# Side-chain swaps in a minibinder against mycolyltransferase

The target was a mycolyltransferase from the Mycobacteriaceae.

Target sequence: MLSGAPTTVSAPGVGEVTLDGATAEAYQKAGGEAALGAPTAQPQQIGDGTAVAFTNGTIYSSPSTGAHVVRGEILRAYLAAGGPTGELGFPTGEQTESGGGPTVSGGGWTSPFQNGTVSWVNKGNGVFGATVSAK

Starting binder sequence: SKKVVAIFYYKDKNGRIYDFEIIVKKDDKGKKKITINLYIYDKNGKLIASRKQEKIDDKSSPKNFEVDVTVRYENGKLIVEIKYEDVIFIFIIK

Predicted complex (target, then binder):
């Protein structure tokens, strides 16, 4: 599988940001600037991987996992659990809908990570929850 | 020691946001400590109050349970019950 070519994005208040090939490919697959917005900081090196924060999410990439988007309340819970250097490690895929999605009681989104999952679930009665399930 | 983190929120009819953060870690004696932080924001996002409860659970091994949250009103007060394994926390909020 070929990684995408590196791409440079101009970001307000940050300047020119160069996305490596895997990150650039994940960015375009997610819908680019229209979906994720512009980068909000220069890329951060984390071990052998990277993180690039955007207005509407963050792309985490490592050689073993590839590049994946984490967004919304799942991103918030992930960061509270320590992010990529925490117990979960890097994301291994994109979020998937469960139980009919977040508008249905019992429904939501789940994102996979190297060592577990983070779920965002409509609990009913106006309550929503993000839970971290680590192995 | 391992942390289990859950985040819940509830928005009441007046626009207040009640943001709960649940943290699990072993204490200095090897028992599991469960901490719940509550942050209350007004409708404009300004932090107006915070609460914390902690309990020690020495009875059970960790399980992959979801946190159970129940929200109700009694006598004009918001009652939030949060159950993690066999430990129950009750927040009573005016």

Every structure and binding change described here was computed by a model, and none was measured.

## 1. V5P and I7L

The model suggested that V5P with I7L left affinity lower than that of the starting binder, which remained the current lead. In the binder's first strand, V5 and I7 had formed backbone hydrogen bonds with target V132 and A130, and I7 had rested against target R76 and A77. The variant could not be placed reliably. Proline lacks the amide hydrogen used in strand pairing, a plausible cause, although it was not tested alone.

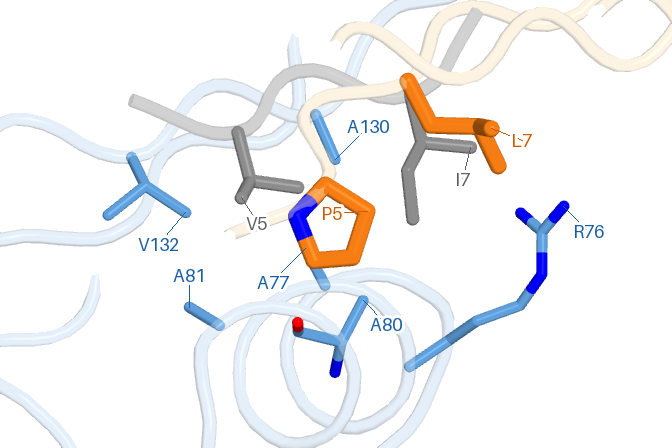
I7L and V5P, laid onto the earlier design's pose near target R76, A77, A130 and V132, with old side chains gray, new ones orange and target residues blue. Here and below, any dashes link polar atoms that lie close in one sampled model; the text counts only contacts that most of the models share.

## 2. I7N

I7N yielded a looser predicted binder. No dependable bound structure emerged. Asparagine put a polar amide where isoleucine had covered target A77 and part of R76, so the site probably needed nonpolar packing as well as backbone pairing.

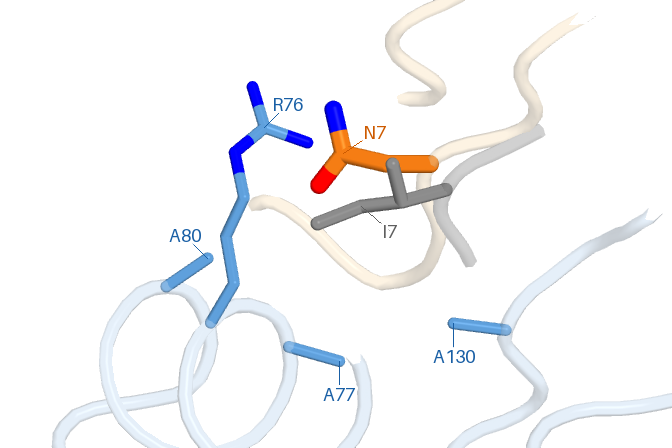
I7N beside target R76, A77, A80 and A130.

## 3. Y9L and E21L

The Y9L/E21L variant was predicted to be the stronger binder and became the current lead. Binder L9 kept the tyrosine's backbone bond to target F128 and its contact with W120, while trading side-chain packing on F128 for E73. Position 21, in the binder's second strand, only grazed target A80 before and after. Binder K3 and V5 also gained contacts around target A80 and A81. The smaller leucine may have let the strand settle against the target's helix, but neither swap was isolated.

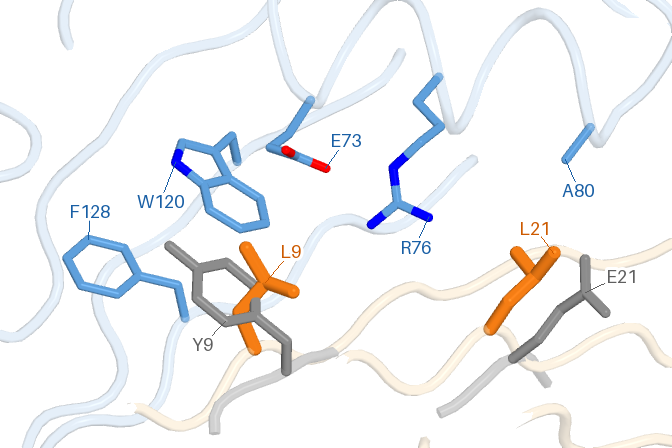
Y9L and E21L with target E73, R76, A80, W120 and F128.

## 4. V5I and D19Q

According to the structural model, V5I with D19Q greatly decreased binding. Binder V5 had nestled among target A80, A81 and V132, while D19, in the second strand, had formed a salt bridge with target R76. The variant's position was uncertain. Crowding by isoleucine or loss of the negative charge could have been responsible.

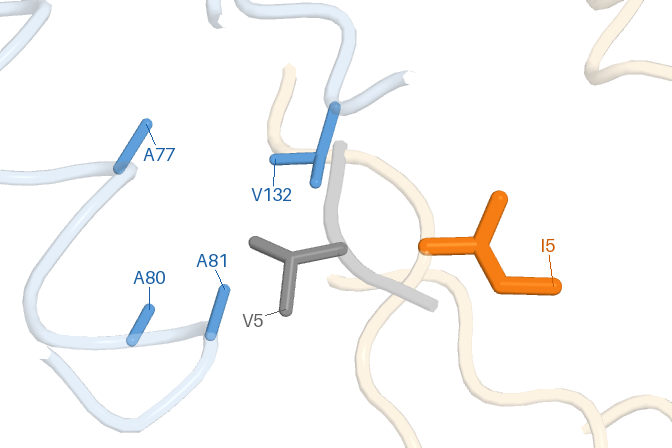
V5I among target A77, A80, A81 and V132.

## 5. F8M and D19R

F8M with D19R seemed, in the prediction, to hurt badly. The model found no convincing arrangement for the complex. Flexible methionine replaced a ring that had lain across target K123, V127 and G129, and arginine put a positive charge opposite target R76. Both were plausible liabilities.

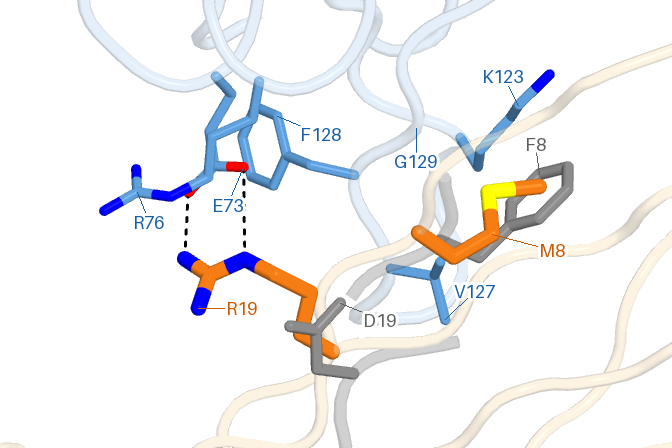
F8M and D19R with target E73, R76, K123, V127 and G129.

## 6. K3V

The model suggested that K3V raised affinity, and the swap was carried forward. In the binder's opening loop, K3 had touched target A81 and hydrogen-bonded to the backbone of A80. Afterwards, V3 and its neighbor K2 made backbone hydrogen bonds to target E87. Valine favors an extended backbone and may have redirected this end of the chain. The gain came despite binder Y10 losing contact with target V127, and F65 with T131.

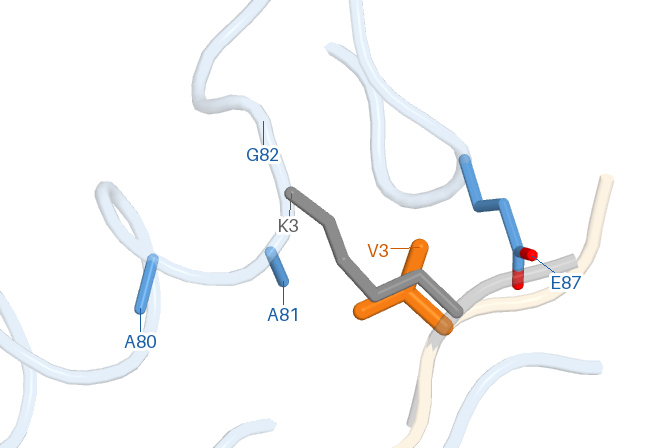
K3V near target A80, A81 and E87.

## 7. F8W and F65K

F8W and F65K, applied together, gave a looser binder in the model. Of the phenylalanine's partners, target K123, V127 and G129, binder W8 kept only V127. Binder Y10 also left target G126, although I23 reached A80. Loop position 65 had no lasting target contact with either side chain. The larger ring may have fitted poorly, but the lysine's share was unknown.

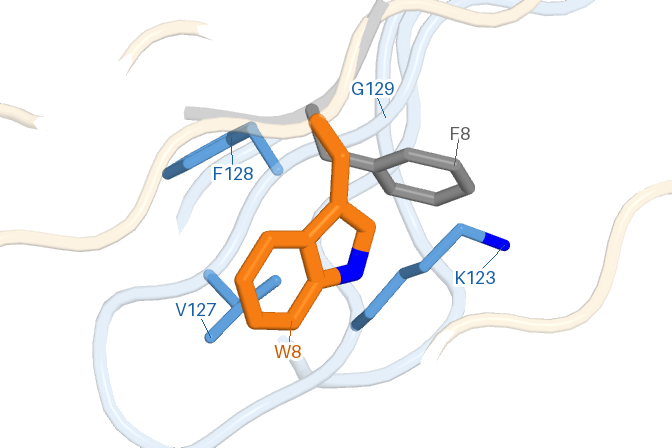
F8W beside target K123, V127, F128 and G129.

## 8. A6L and Y10D

The A6L/Y10D variant was computed to be much weaker than the current lead. It had no trustworthy binding geometry. Binder A6 had only brushed target A130 and T131, while Y10 had lain against target G126. Leucine might have lacked room, or aspartate might have been a poor substitute for a flat ring resting on glycine.

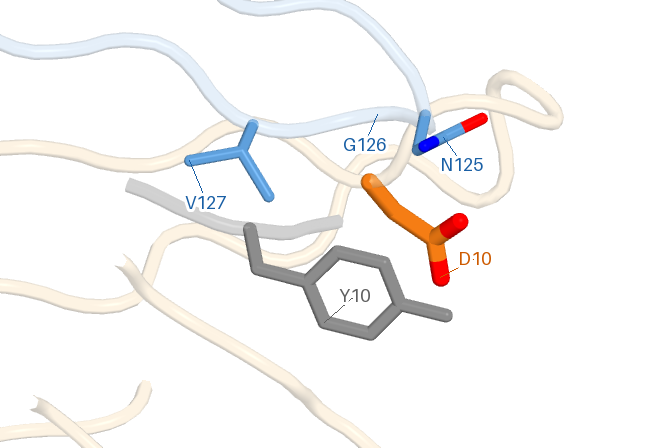
Y10D, laid onto the earlier design's pose, near target N125, G126 and V127.

## 9. V5M and F8M

According to the structural model, V5M with F8M sharply decreased binding. Again the complex could not be modelled with confidence. Compact binder V5 had fitted among target A77, A80, A81 and V132, and F8 had covered target K123, V127 and G129. Methionine kept both sites nonpolar, which suggested that shape mattered at one or both.

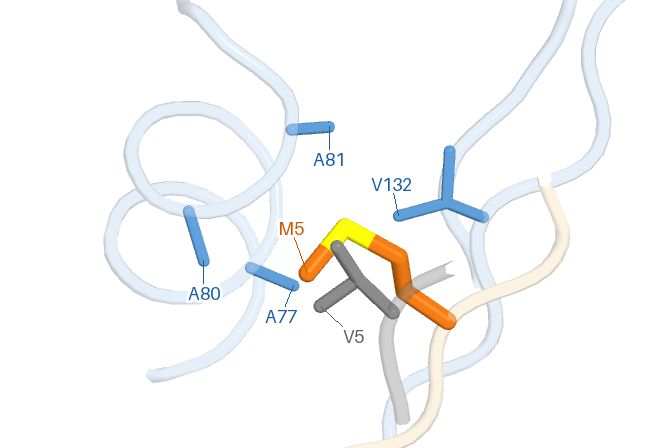
V5M among target A77, A80, A81 and V132.

## 10. L9A and V71E

L9A with V71E seemed to do considerable harm to predicted binding. No reliable placement was found. Alanine was probably too short to reach target E73 and W120 as binder L9 had. Glutamate, in the binder's fifth strand, brought a charge near nonpolar target V127, which V71 had lightly touched. Their effects could not be separated.

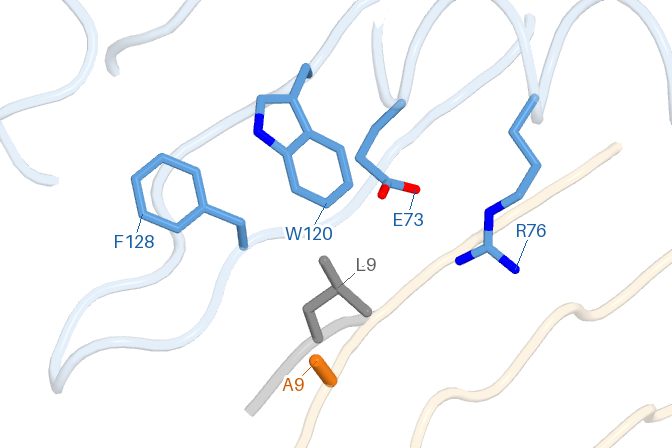
L9A with target E73, R76, W120 and F128.

## 11. F65Y and V69I

The model suggested that F65Y with V69I left affinity higher than before, and both entered the current lead. Binder V69, in the fifth strand, had by now no persistent target contact, whereas the longer I69 reached target K123 and V127. Binder Y10 regained V127, and K11 paired its backbone with target G126. Y65, like F65, stayed clear of the target. The contacts pointed toward isoleucine, though it was not tested separately.

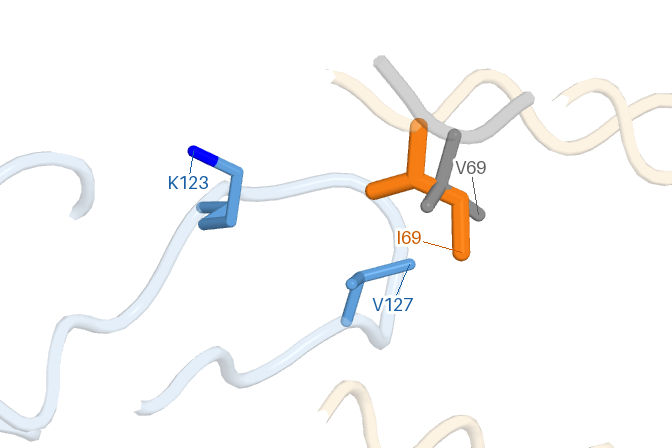
V69I beside target K123 and V127.

## 12. K11T and D19E

K11T and D19E yielded a far looser predicted binder. Binder T11 lost the backbone bond to target G126. E19 kept the salt bridge with target R76 and packed against it, but also came near the like-charged target E73. Binder K2 lost contact with target E87. Frayed strand pairing and charge repulsion were both possible causes.

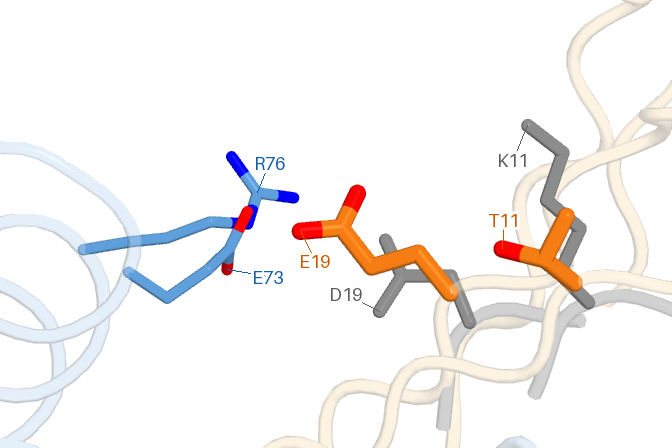
D19E and K11T, with target E73 and R76.

## 13. I7L and K11R

The I7L/K11R variant was much the weaker binder in the prediction. Yet binder L7 kept the contacts with target R76 and A77 and the backbone bond to A130, adding packing on A130. R11 still paired with target G126. The contacts did not explain the loss.

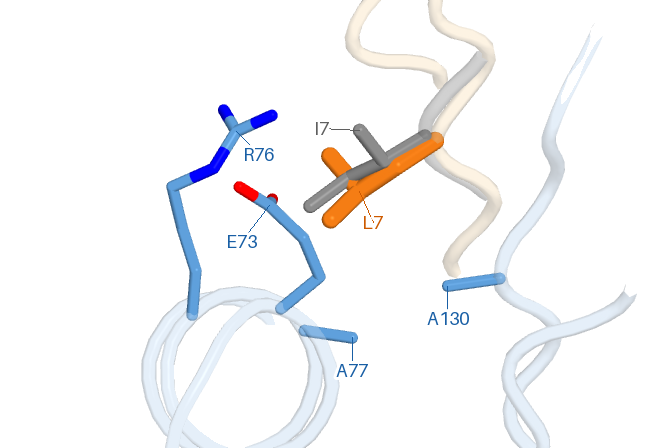
I7L with target E73, R76, A77 and A130.

## 14. F8L

According to the structural model, F8L decreased binding. Binder L8 still touched target K123 but no longer G129, and binder V71 lost target V127. New contacts from binder V3 to target E87 and from I7 to A130 did not compensate. Together with the methionine and tryptophan designs, this suggested that a flat ring of phenylalanine's size best covered the surface over the glycine.

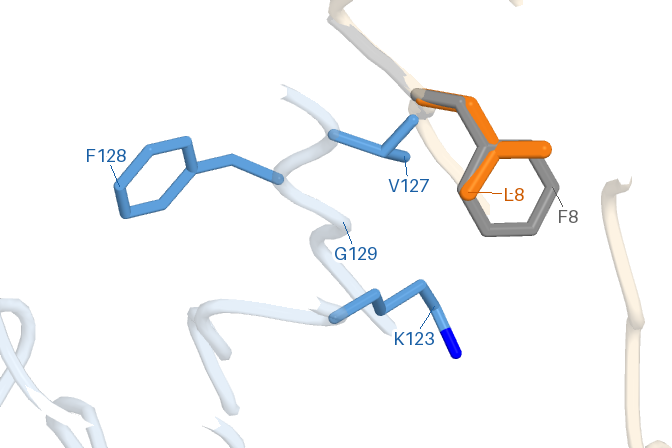
F8L beside target K123, V127, F128 and G129.

## 15. I7T and Y10Q

I7T with Y10Q seemed to hurt modelled binding severely. The binder's placement became uncertain. Threonine kept isoleucine's branching but offered a hydroxyl to the patch at target R76 and A77, while glutamine removed the ring from target G126 and V127. Reduced nonpolar packing was a likely cause, consistent with I7N.

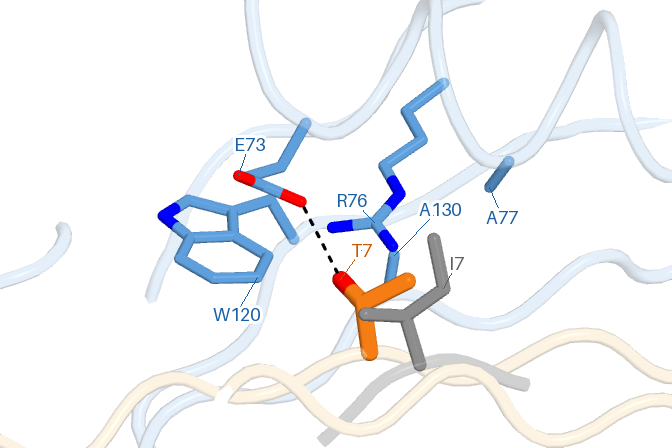
I7T with target E73, R76, A77, W120 and A130.

## 16. L9D and D19S

The model suggested that L9D with D19S left affinity far lower. Binder D9 kept the backbone bond to target F128 and formed a salt bridge with R76, but sat near the negative E73, against which leucine had packed. S19 made only a hydrogen bond to R76. Binder S1 reached target E87, while K2 lost it and Y10 lost V127. The relocated salt bridge apparently could not offset repulsion and lost packing.

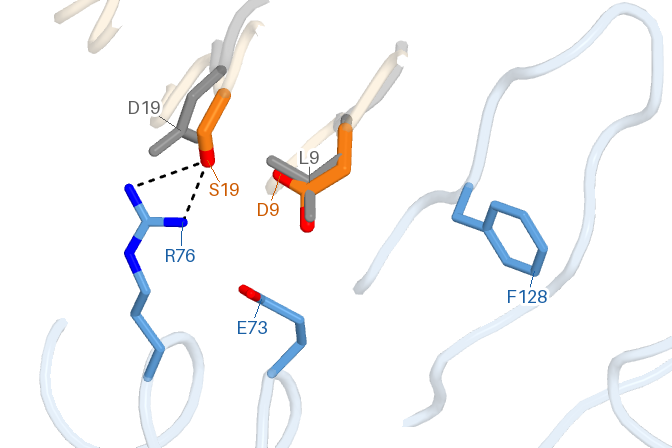
L9D and D19S with target E73, R76 and F128.

## 17. K25R and N64S

K25R and N64S yielded a tighter predicted binder, which became the current lead. Neither binder position, 25 in the second strand or 64 in a loop, held a target contact before or after. However, binder Y65 now hydrogen-bonded to target E87 and packed against S133 and A134, while K2 left E87. The effect was probably indirect, perhaps a repositioning of the loop, and could not be assigned to either swap.

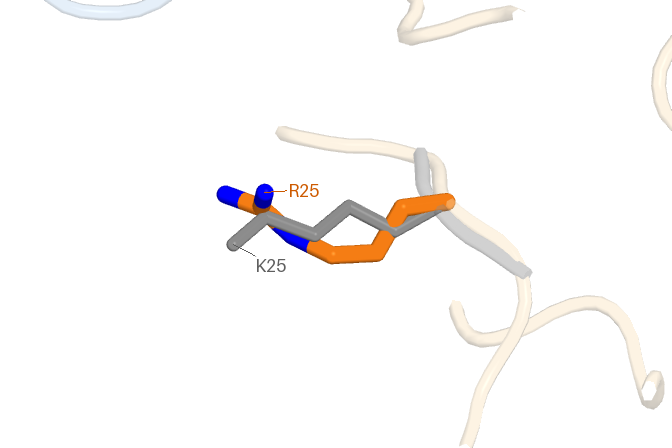
K25R, with no target residue close enough to be drawn.

## 18. V4A and I90T

The V4A/I90T variant was predicted to bind far more weakly than the current lead. Neither position, in the binder's first and seventh strands, had lasting target contacts in either form. Binder Y65 nevertheless lost target E87, S133 and A134, while K2 gained E87 and I7 gained A130. Both swaps removed nonpolar bulk that may have supported the binder's fold.

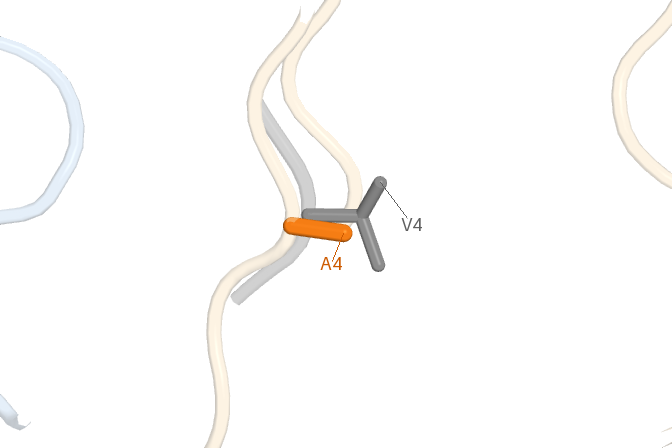
V4A, with no target residue within drawing range.

## 19. V4A

According to the structural model, V4A alone greatly decreased binding. Binder position 4 remained away from the target and I7 again gained target A130, but Y65 lost the same partners as before. I90T was therefore not needed for a large loss. V4 probably helped hold the first strand and the Y65 loop in position.

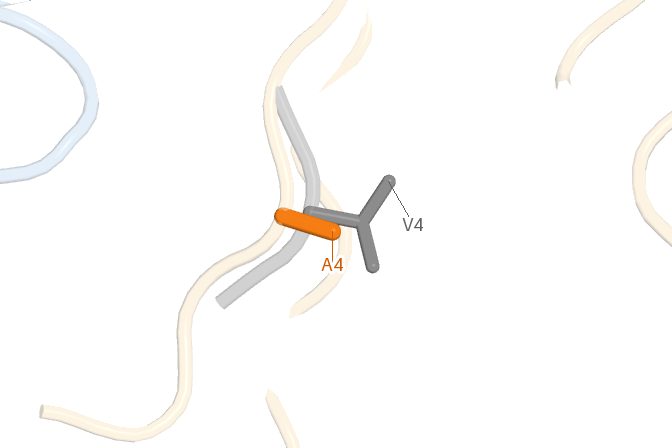
The single swap V4A, with no target residue near enough to appear.

## The final binder

Design 17 was the best overall, carrying K3V, Y9L, E21L, K25R, N64S, F65Y and V69I. It had a confidently modelled interface and far stronger predicted binding than the starting binder.

Final sequence: SKVVVAIFLYKDKNGRIYDFLIIVRKDDKGKKKITINLYIYDKNGKLIASRKQEKIDDKSSPKSYEVDITVRYENGKLIVEIKYEDVIFIFIIK

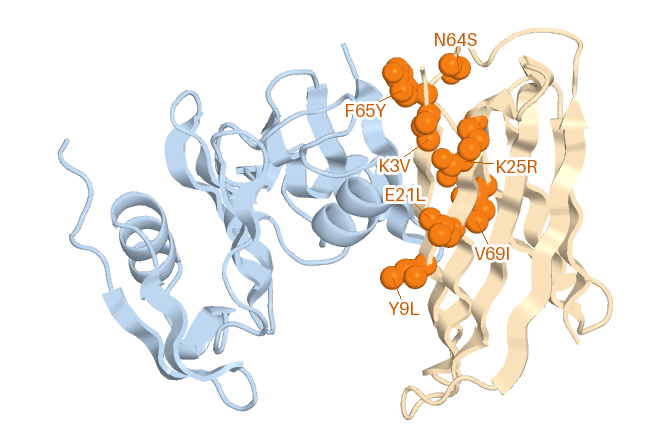
The whole final complex, with the target pale blue, the binder pale orange and side chains that differ from the start as orange spheres.

## What the target asks of a binder

The predictions favored a binder strand that paired its backbone with the target, from binder positions 5, 7, 9 and 11 to target V132, A130, F128 and G126. On the side facing the target's helix, they favored fitted nonpolar residues: compact valine at 5, isoleucine at 7 and leucine at 9. On the other side, they favored phenylalanine at 8 over target K123 and G129, and tyrosine at 10 against G126 and V127.

Around this strand, the best design placed a short acid, D19, opposite target R76, nonpolar I69 and V71 against target K123 and V127, and Y65 where its hydroxyl could reach target E87. Valine was favored at binder positions 3 and 4, although V4 had no lasting target contact.

The predictions disfavored a polar residue at 7, leucine at 8 and alanine at 4. With less certainty, because the swaps came in pairs, they also disfavored proline or larger side chains at 5, polar replacements at 10, changes to K11 or D19, and negative charge close to target E73.